The target is arsenate reductase, of the glutaredoxin family, from Spirochaetaceae.

Target sequence: MIPQIIGTKKSAAFRRCLRFCKERGITVQERDLYAQPLQPGELDTIAAGCGGMEALIDTDSKSYRQRGFAWMDYDPREELLEDPGLLRQPLVRCDRGVCLDPGEAELKKLLL

Starting minibinder: SKEERIERITRSYLRAISEVREALEAVVENGGEGSEEAKEEAKELEEELYEAFVYNMERVLASQ

Co-folded model of the target and the binder:
């Protein structure tokens, strides 16, 4: 399958990942979560592949801080469906699996 | 449900505020160094928690 690069356009990591692929001629499917939000079933599948819903939460994100989630209780699944800014990104999906916020070495192993 | 989310937001906010105030009381009760810094930090944190509470509540109330 063509690898999917999933995230939000404001994320520098998302943009770096897309640039990494473009510079190397790797054909990918870009998915902006504000244009095409994750469906509940998709999120459930991704979470299962990444170690659970809490593993998908970016605790360094502006959304996480703004929402006070370091101090306040929240339901990760409910919040991730409503707010893509909470997602650790980019999320890279391909035949070999799914990876959260991969570094360059991980991208090479996953895509090359 | 919307009601369950409102209750969670409210309950967790009140708990967080209570924890901040209890931590501050412990520092002030010891009467030592850092009391003025602790008061300022607690005030800033309570303001951040209130802003988060309002923001979260507005999102829930605006949802369909």

Every structure and outcome here is a computer prediction, and none has been measured in a laboratory.

## Trial 1

The starting design, our first reference, receives Y13W and L45I. Binder Y13, on helix 1, grazes target M72, while L45, on helix 2, rests against target W71.

Predicted affinity decreases. Both new side chains keep those contacts, but binder N56 loses a hydrogen bond to target R67, which may contribute.

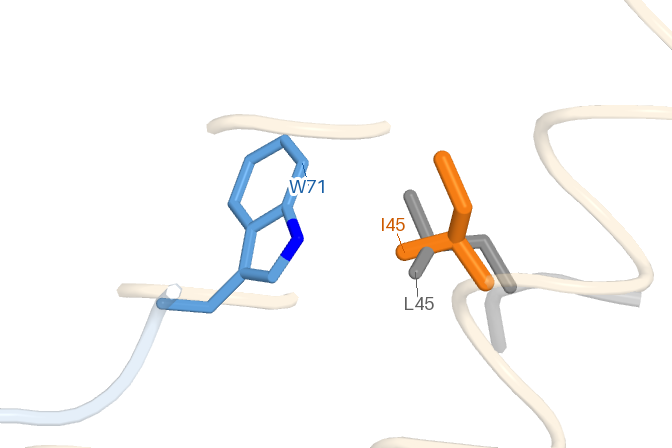
L45I beside target W71, with the old side chain gray, the new one orange and target residues blue. These views use one predicted model apiece and draw its polar contacts as dashes; the text goes by what most predictions agree on, which may be fewer bonds.

## Trial 2

F53Y and N56K both alter helix 2. F53 only brushes target M72, whereas N56 lies against target R67 and hydrogen-bonds to it, including to its backbone.

The variant is expected to be a far weaker binder, with no reliable placement on the target. Lysine may be unwelcome because it brings positive charge beside an arginine.

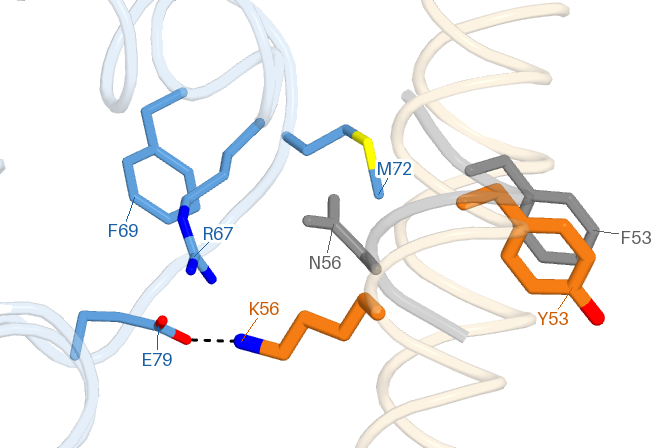
N56K and F53Y near target R67, F69, M72 and E79.

## Trial 3

F53Y is now paired with L45M, replacing the leucine against target W71 along with the phenylalanine near target M72.

Predicted affinity is essentially unchanged, and the reference stays. Neither new residue holds a steady contact, although binder S12 now reaches W71. Since Y53 is tolerated here, N56K becomes the likelier cause in trial 2.

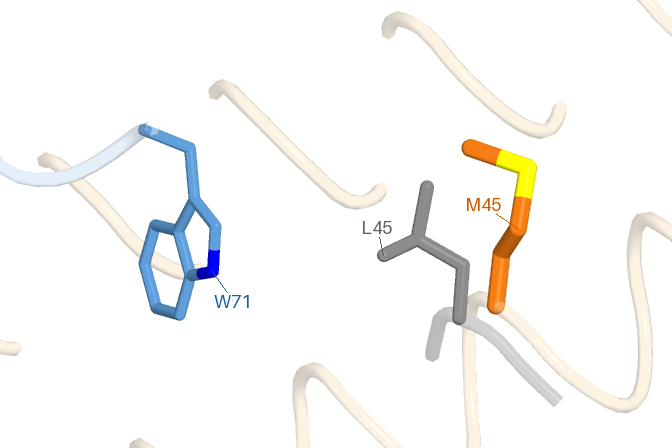
L45M beside target W71.

## Trial 4

R5K and S12F alter helix 1. R5 forms salt bridges with target E78 and E82, and S12 sits against target M72 and D73.

The pair is predicted to diminish binding sharply, leaving no dependable structure of the complex. Phenylalanine may not fit where serine did, and lysine may bridge the glutamates less well than arginine.

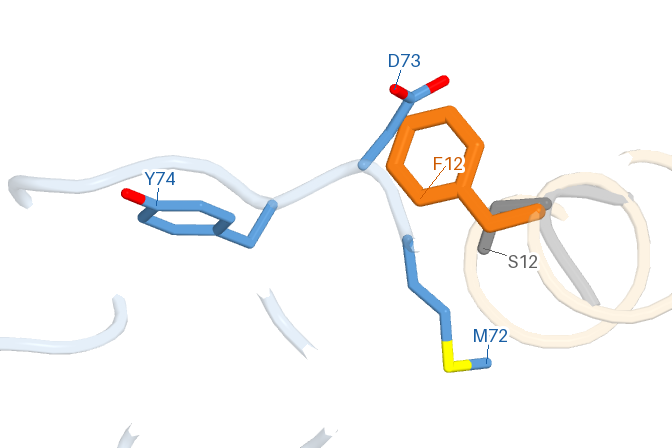
S12F laid onto the reference pose, near target M72, D73 and Y74.

## Trial 5

S12L and N56W replace the serine against target M72 and D73 and the asparagine bonded to target R67.

Predicted affinity falls steeply, and the binder's position becomes uncertain. Both changes add bulk at close contacts, so crowding is plausible at either.

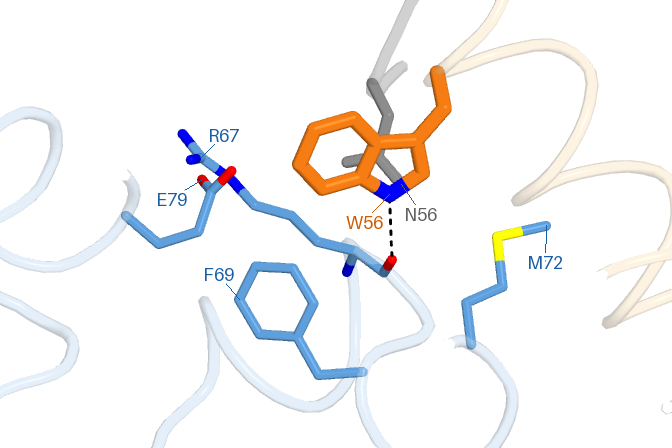
N56W near target R67, F69, M72 and E79.

## Trial 6

The same positions receive S12A and N56Q, again replacing residues that touch target M72, D73 and R67.

This design is expected to be a stronger binder and becomes the reference. The binder shifts: A12 meets target W71 and M72, and Q56 touches M72 while keeping the bond to the R67 backbone. Binder I9, Y13 and A16 also settle against M72 or W71. This added nonpolar contact may outweigh the salt bridges that binder R5 and R8 lose.

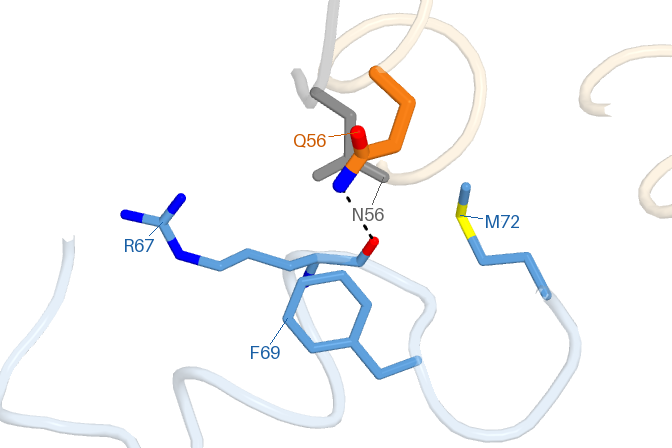
N56Q near target R67, F69 and M72.

## Trial 7

Y13T and Q56N come next. In the reference, Y13 leans on target W71, and Q56 contacts target M72 and the R67 backbone.

Predicted affinity decreases. The binder moves, T13 touches M72, and N56 regains its additional hydrogen bond to R67. Binder I9 and A12 lose contact with M72 and W71 respectively, a possible cost of removing the neighboring ring.

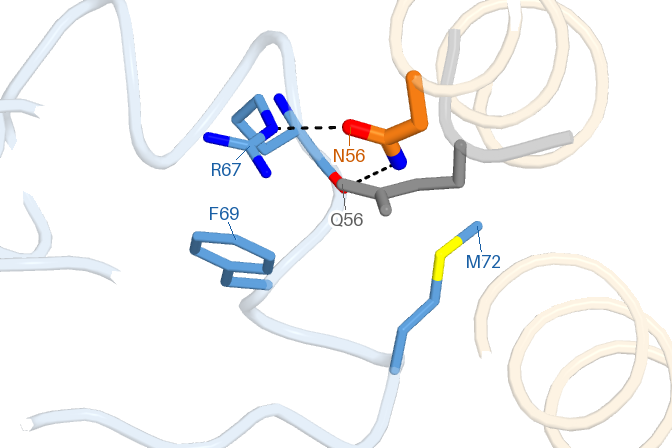
Q56N near target R67, F69 and M72.

## Trial 8

Q56N is combined with R59F. Q56 bonds to the target R67 backbone, and R59, on helix 2, sits near that like charge while forming salt bridges with target E79 and E82.

The changes are predicted to diminish binding. In a shifted pose, N56 bonds to R67 and F59 lies against target R67, E82 and D83. These charged neighbors may suit a phenyl ring poorly, and helix 1 also gives up nonpolar contacts.

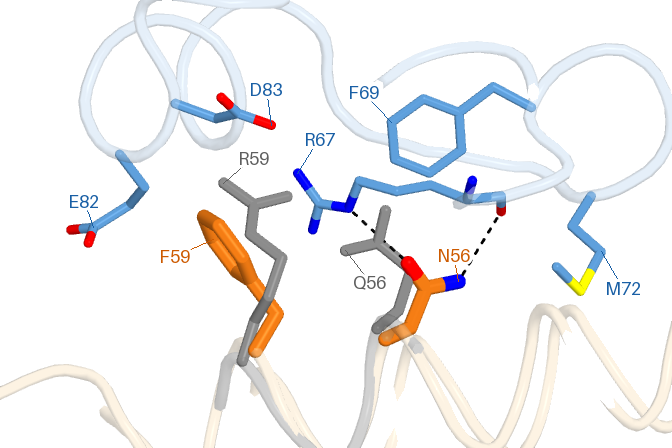
R59F and Q56N, with the old binder laid onto the new pose, near target R67, F69, M72, E82 and D83.

## Trial 9

E48M accompanies Q56N. E48, on helix 2, makes a salt bridge with target R65, while Q56 touches target M72 and the R67 backbone.

Predicted affinity increases, making this the reference, with A12, M48 and N56. The pose shifts, M48 lies against target W71, N56 keeps the backbone bond, and binder R5 recovers its salt bridge to target E78. Methionine plausibly suits the tryptophan's ring, although neither change is tested alone.

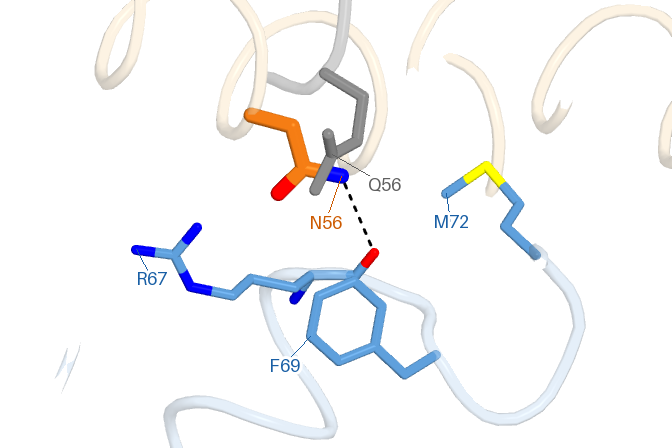
Q56N near target R67, F69 and M72.

## Trial 10

A12F and N56Q replace the alanine against target M72 and D73 and the asparagine against target R67.

A much weaker binder is expected, and no credible pose emerges. Glutamine was accommodated in trial 6, so suspicion falls on the bulk of F12.

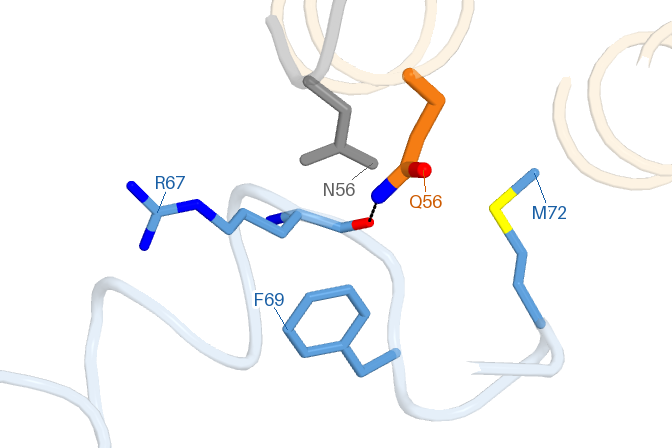
N56Q near target R67, F69 and M72.

## Trial 11

R5G and R15E alter helix 1. R5 now forms salt bridges with target E78, E79 and E82, and R15 with target D73.

Predicted affinity drops heavily, and the complex cannot be modelled with confidence. Glycine cannot make those bridges, and glutamate would face another acid, so both changes probably erode the charge pairing.

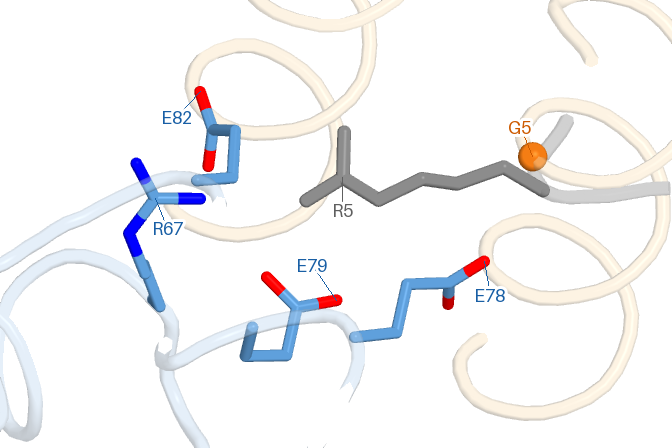
R5G laid onto the reference pose, near target R67, E78, E79 and E82.

## Trial 12

A52I and N56W change two helix 2 residues that rest against target R67.

They are predicted to diminish binding greatly, with no trustworthy pose. Larger side chains may hold the helix away from R67 and break the backbone hydrogen bond.

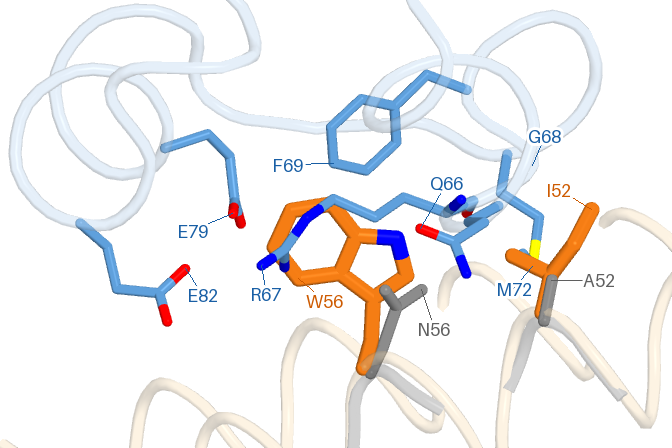
N56W and A52I laid onto the reference pose, near target Q66, R67, G68, F69 and M72.

## Trial 13

N56F and R59L replace the asparagine bonded to target R67 and the arginine close to that same positive charge.

Predicted affinity decreases markedly, and the binder finds no settled position. Phenylalanine cannot supply the hydrogen bond that both asparagine and glutamine make, which may outweigh any relief of repulsion.

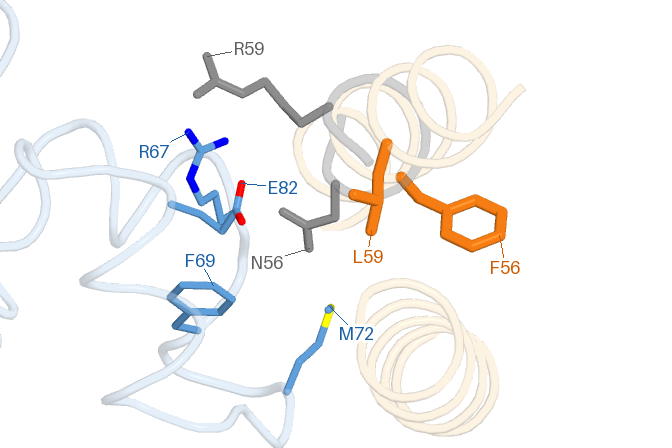
N56F and R59L near target R67, F69, M72 and E82.

## Trial 14

R5K and A12G change the arginine bridging target E78, E79 and E82 and the alanine against target M72 and D73.

The result is expected to be a far weaker binder. K5 bridges only to E82, and G12 scarcely reaches M72. Arginine's broad charged group and alanine's methyl may both matter.

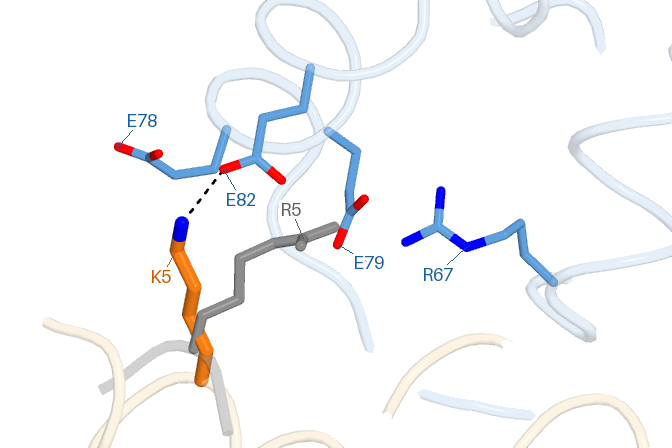
R5K near target R67, E78, E79 and E82.

## Trial 15

M48Y and R59A alter helix 2, where M48 touches target W71 and R59 remains near the positive target R67.

The pair is predicted to boost binding and becomes the reference. Y48 lies against target G68 and W71 and hydrogen-bonds to the target R65 backbone. A59 hardly touches R67, and binder N56 regains its additional bond to that residue. Both the tyrosine's contacts and reduced repulsion could contribute.

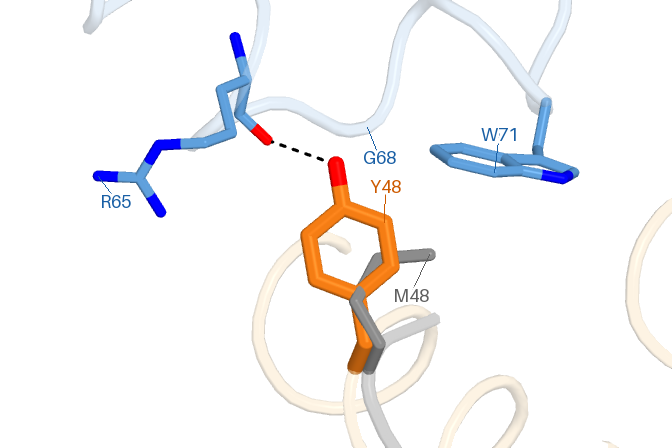
M48Y near target R65, G68 and W71.

## Trial 16

A16D and L45H involve both helices. A16 lightly touches target W71 and M72, and L45 rests on W71.

Predicted affinity is far lower, with no reliable pose. Polar groups probably fit this nonpolar patch poorly, especially a charged aspartate that would have to shed water.

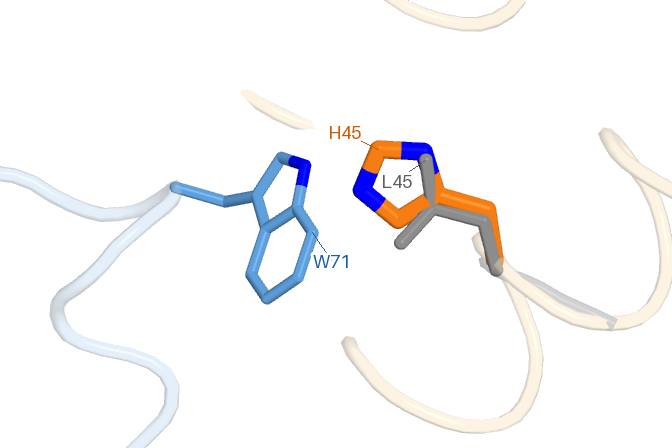
L45H laid onto the reference pose, beside target W71.

## Trial 17

A52D and Y55D replace helix 2 residues that lie against target R67 and, for Y55, target Q66.

Binding is predicted to weaken severely, and the placement is uncertain. Aspartates might attract an arginine, but close packing here may matter more than opposite charge.

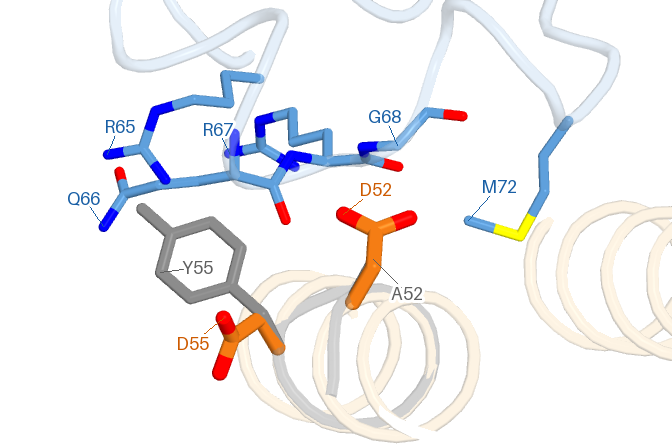
A52D and Y55D laid onto the reference pose, near target R65, Q66, R67, G68 and M72.

## Trial 18

A12V and A52V replace the alanine against target M72 and D73 and the alanine against target R67.

Predicted affinity decreases sharply, without a convincing pose. Even valine may be too large at one or both sites, and its branching suits a helix less well.

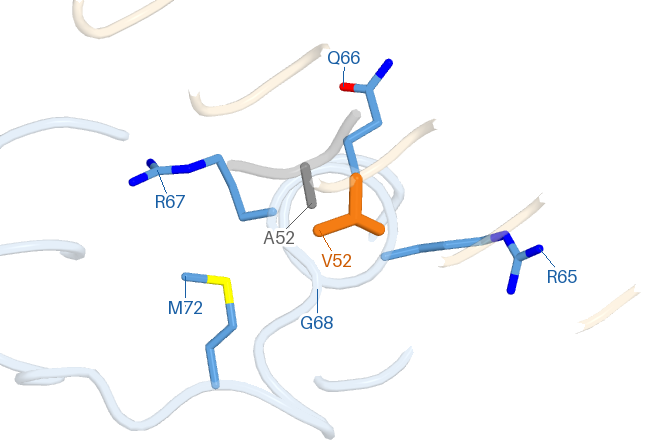
A52V near target R65, Q66, R67, G68 and M72.

## The final design

The best design comes from trial 15 and carries S12A, E48Y and R59A, with N56 restored. It is expected to be a far stronger binder than the start, and its interface is modelled with confidence.

Final sequence: SKEERIERITRAYLRAISEVREALEAVVENGGEGSEEAKEEAKELEEYLYEAFVYNMEAVLASQ

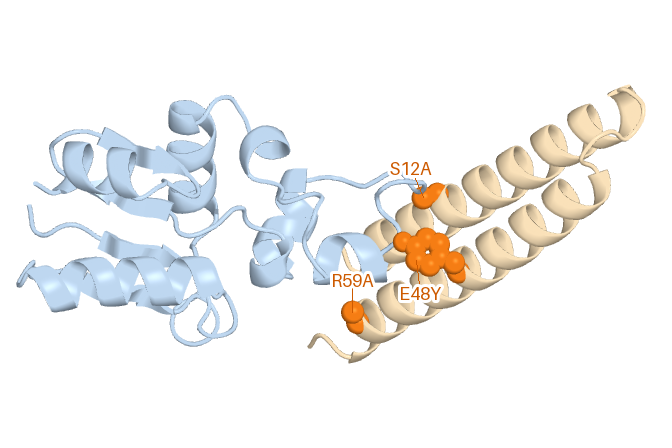
The final complex, with the target pale blue, the binder pale orange and side chains that differ from the start as orange spheres.

## What the predictions favor

Because changes came in pairs, preferences at single positions are inferences. On helix 1, the predictions favor binder R5 facing target E78, E79 and E82, R8 facing E78, and R15 facing D73. Alanine is preferred at binder position 12, against target M72 and D73.

On helix 2, they favor nonpolar or aromatic binder residues around target W71: L45, L49 and Y48, which also bonds to the target R65 backbone. Target R67 is best met by a small A52, an aromatic Y55 and a hydrogen-bonding amide at position 56, preferably asparagine in the final design, with alanine nearby at 59.

The predictions argue against bulk at binder positions 12 and 52, glycine at 12, lysine or rings at 56, loss of the helix 1 arginines, and aspartate beside target W71 or at binder positions 52 and 55.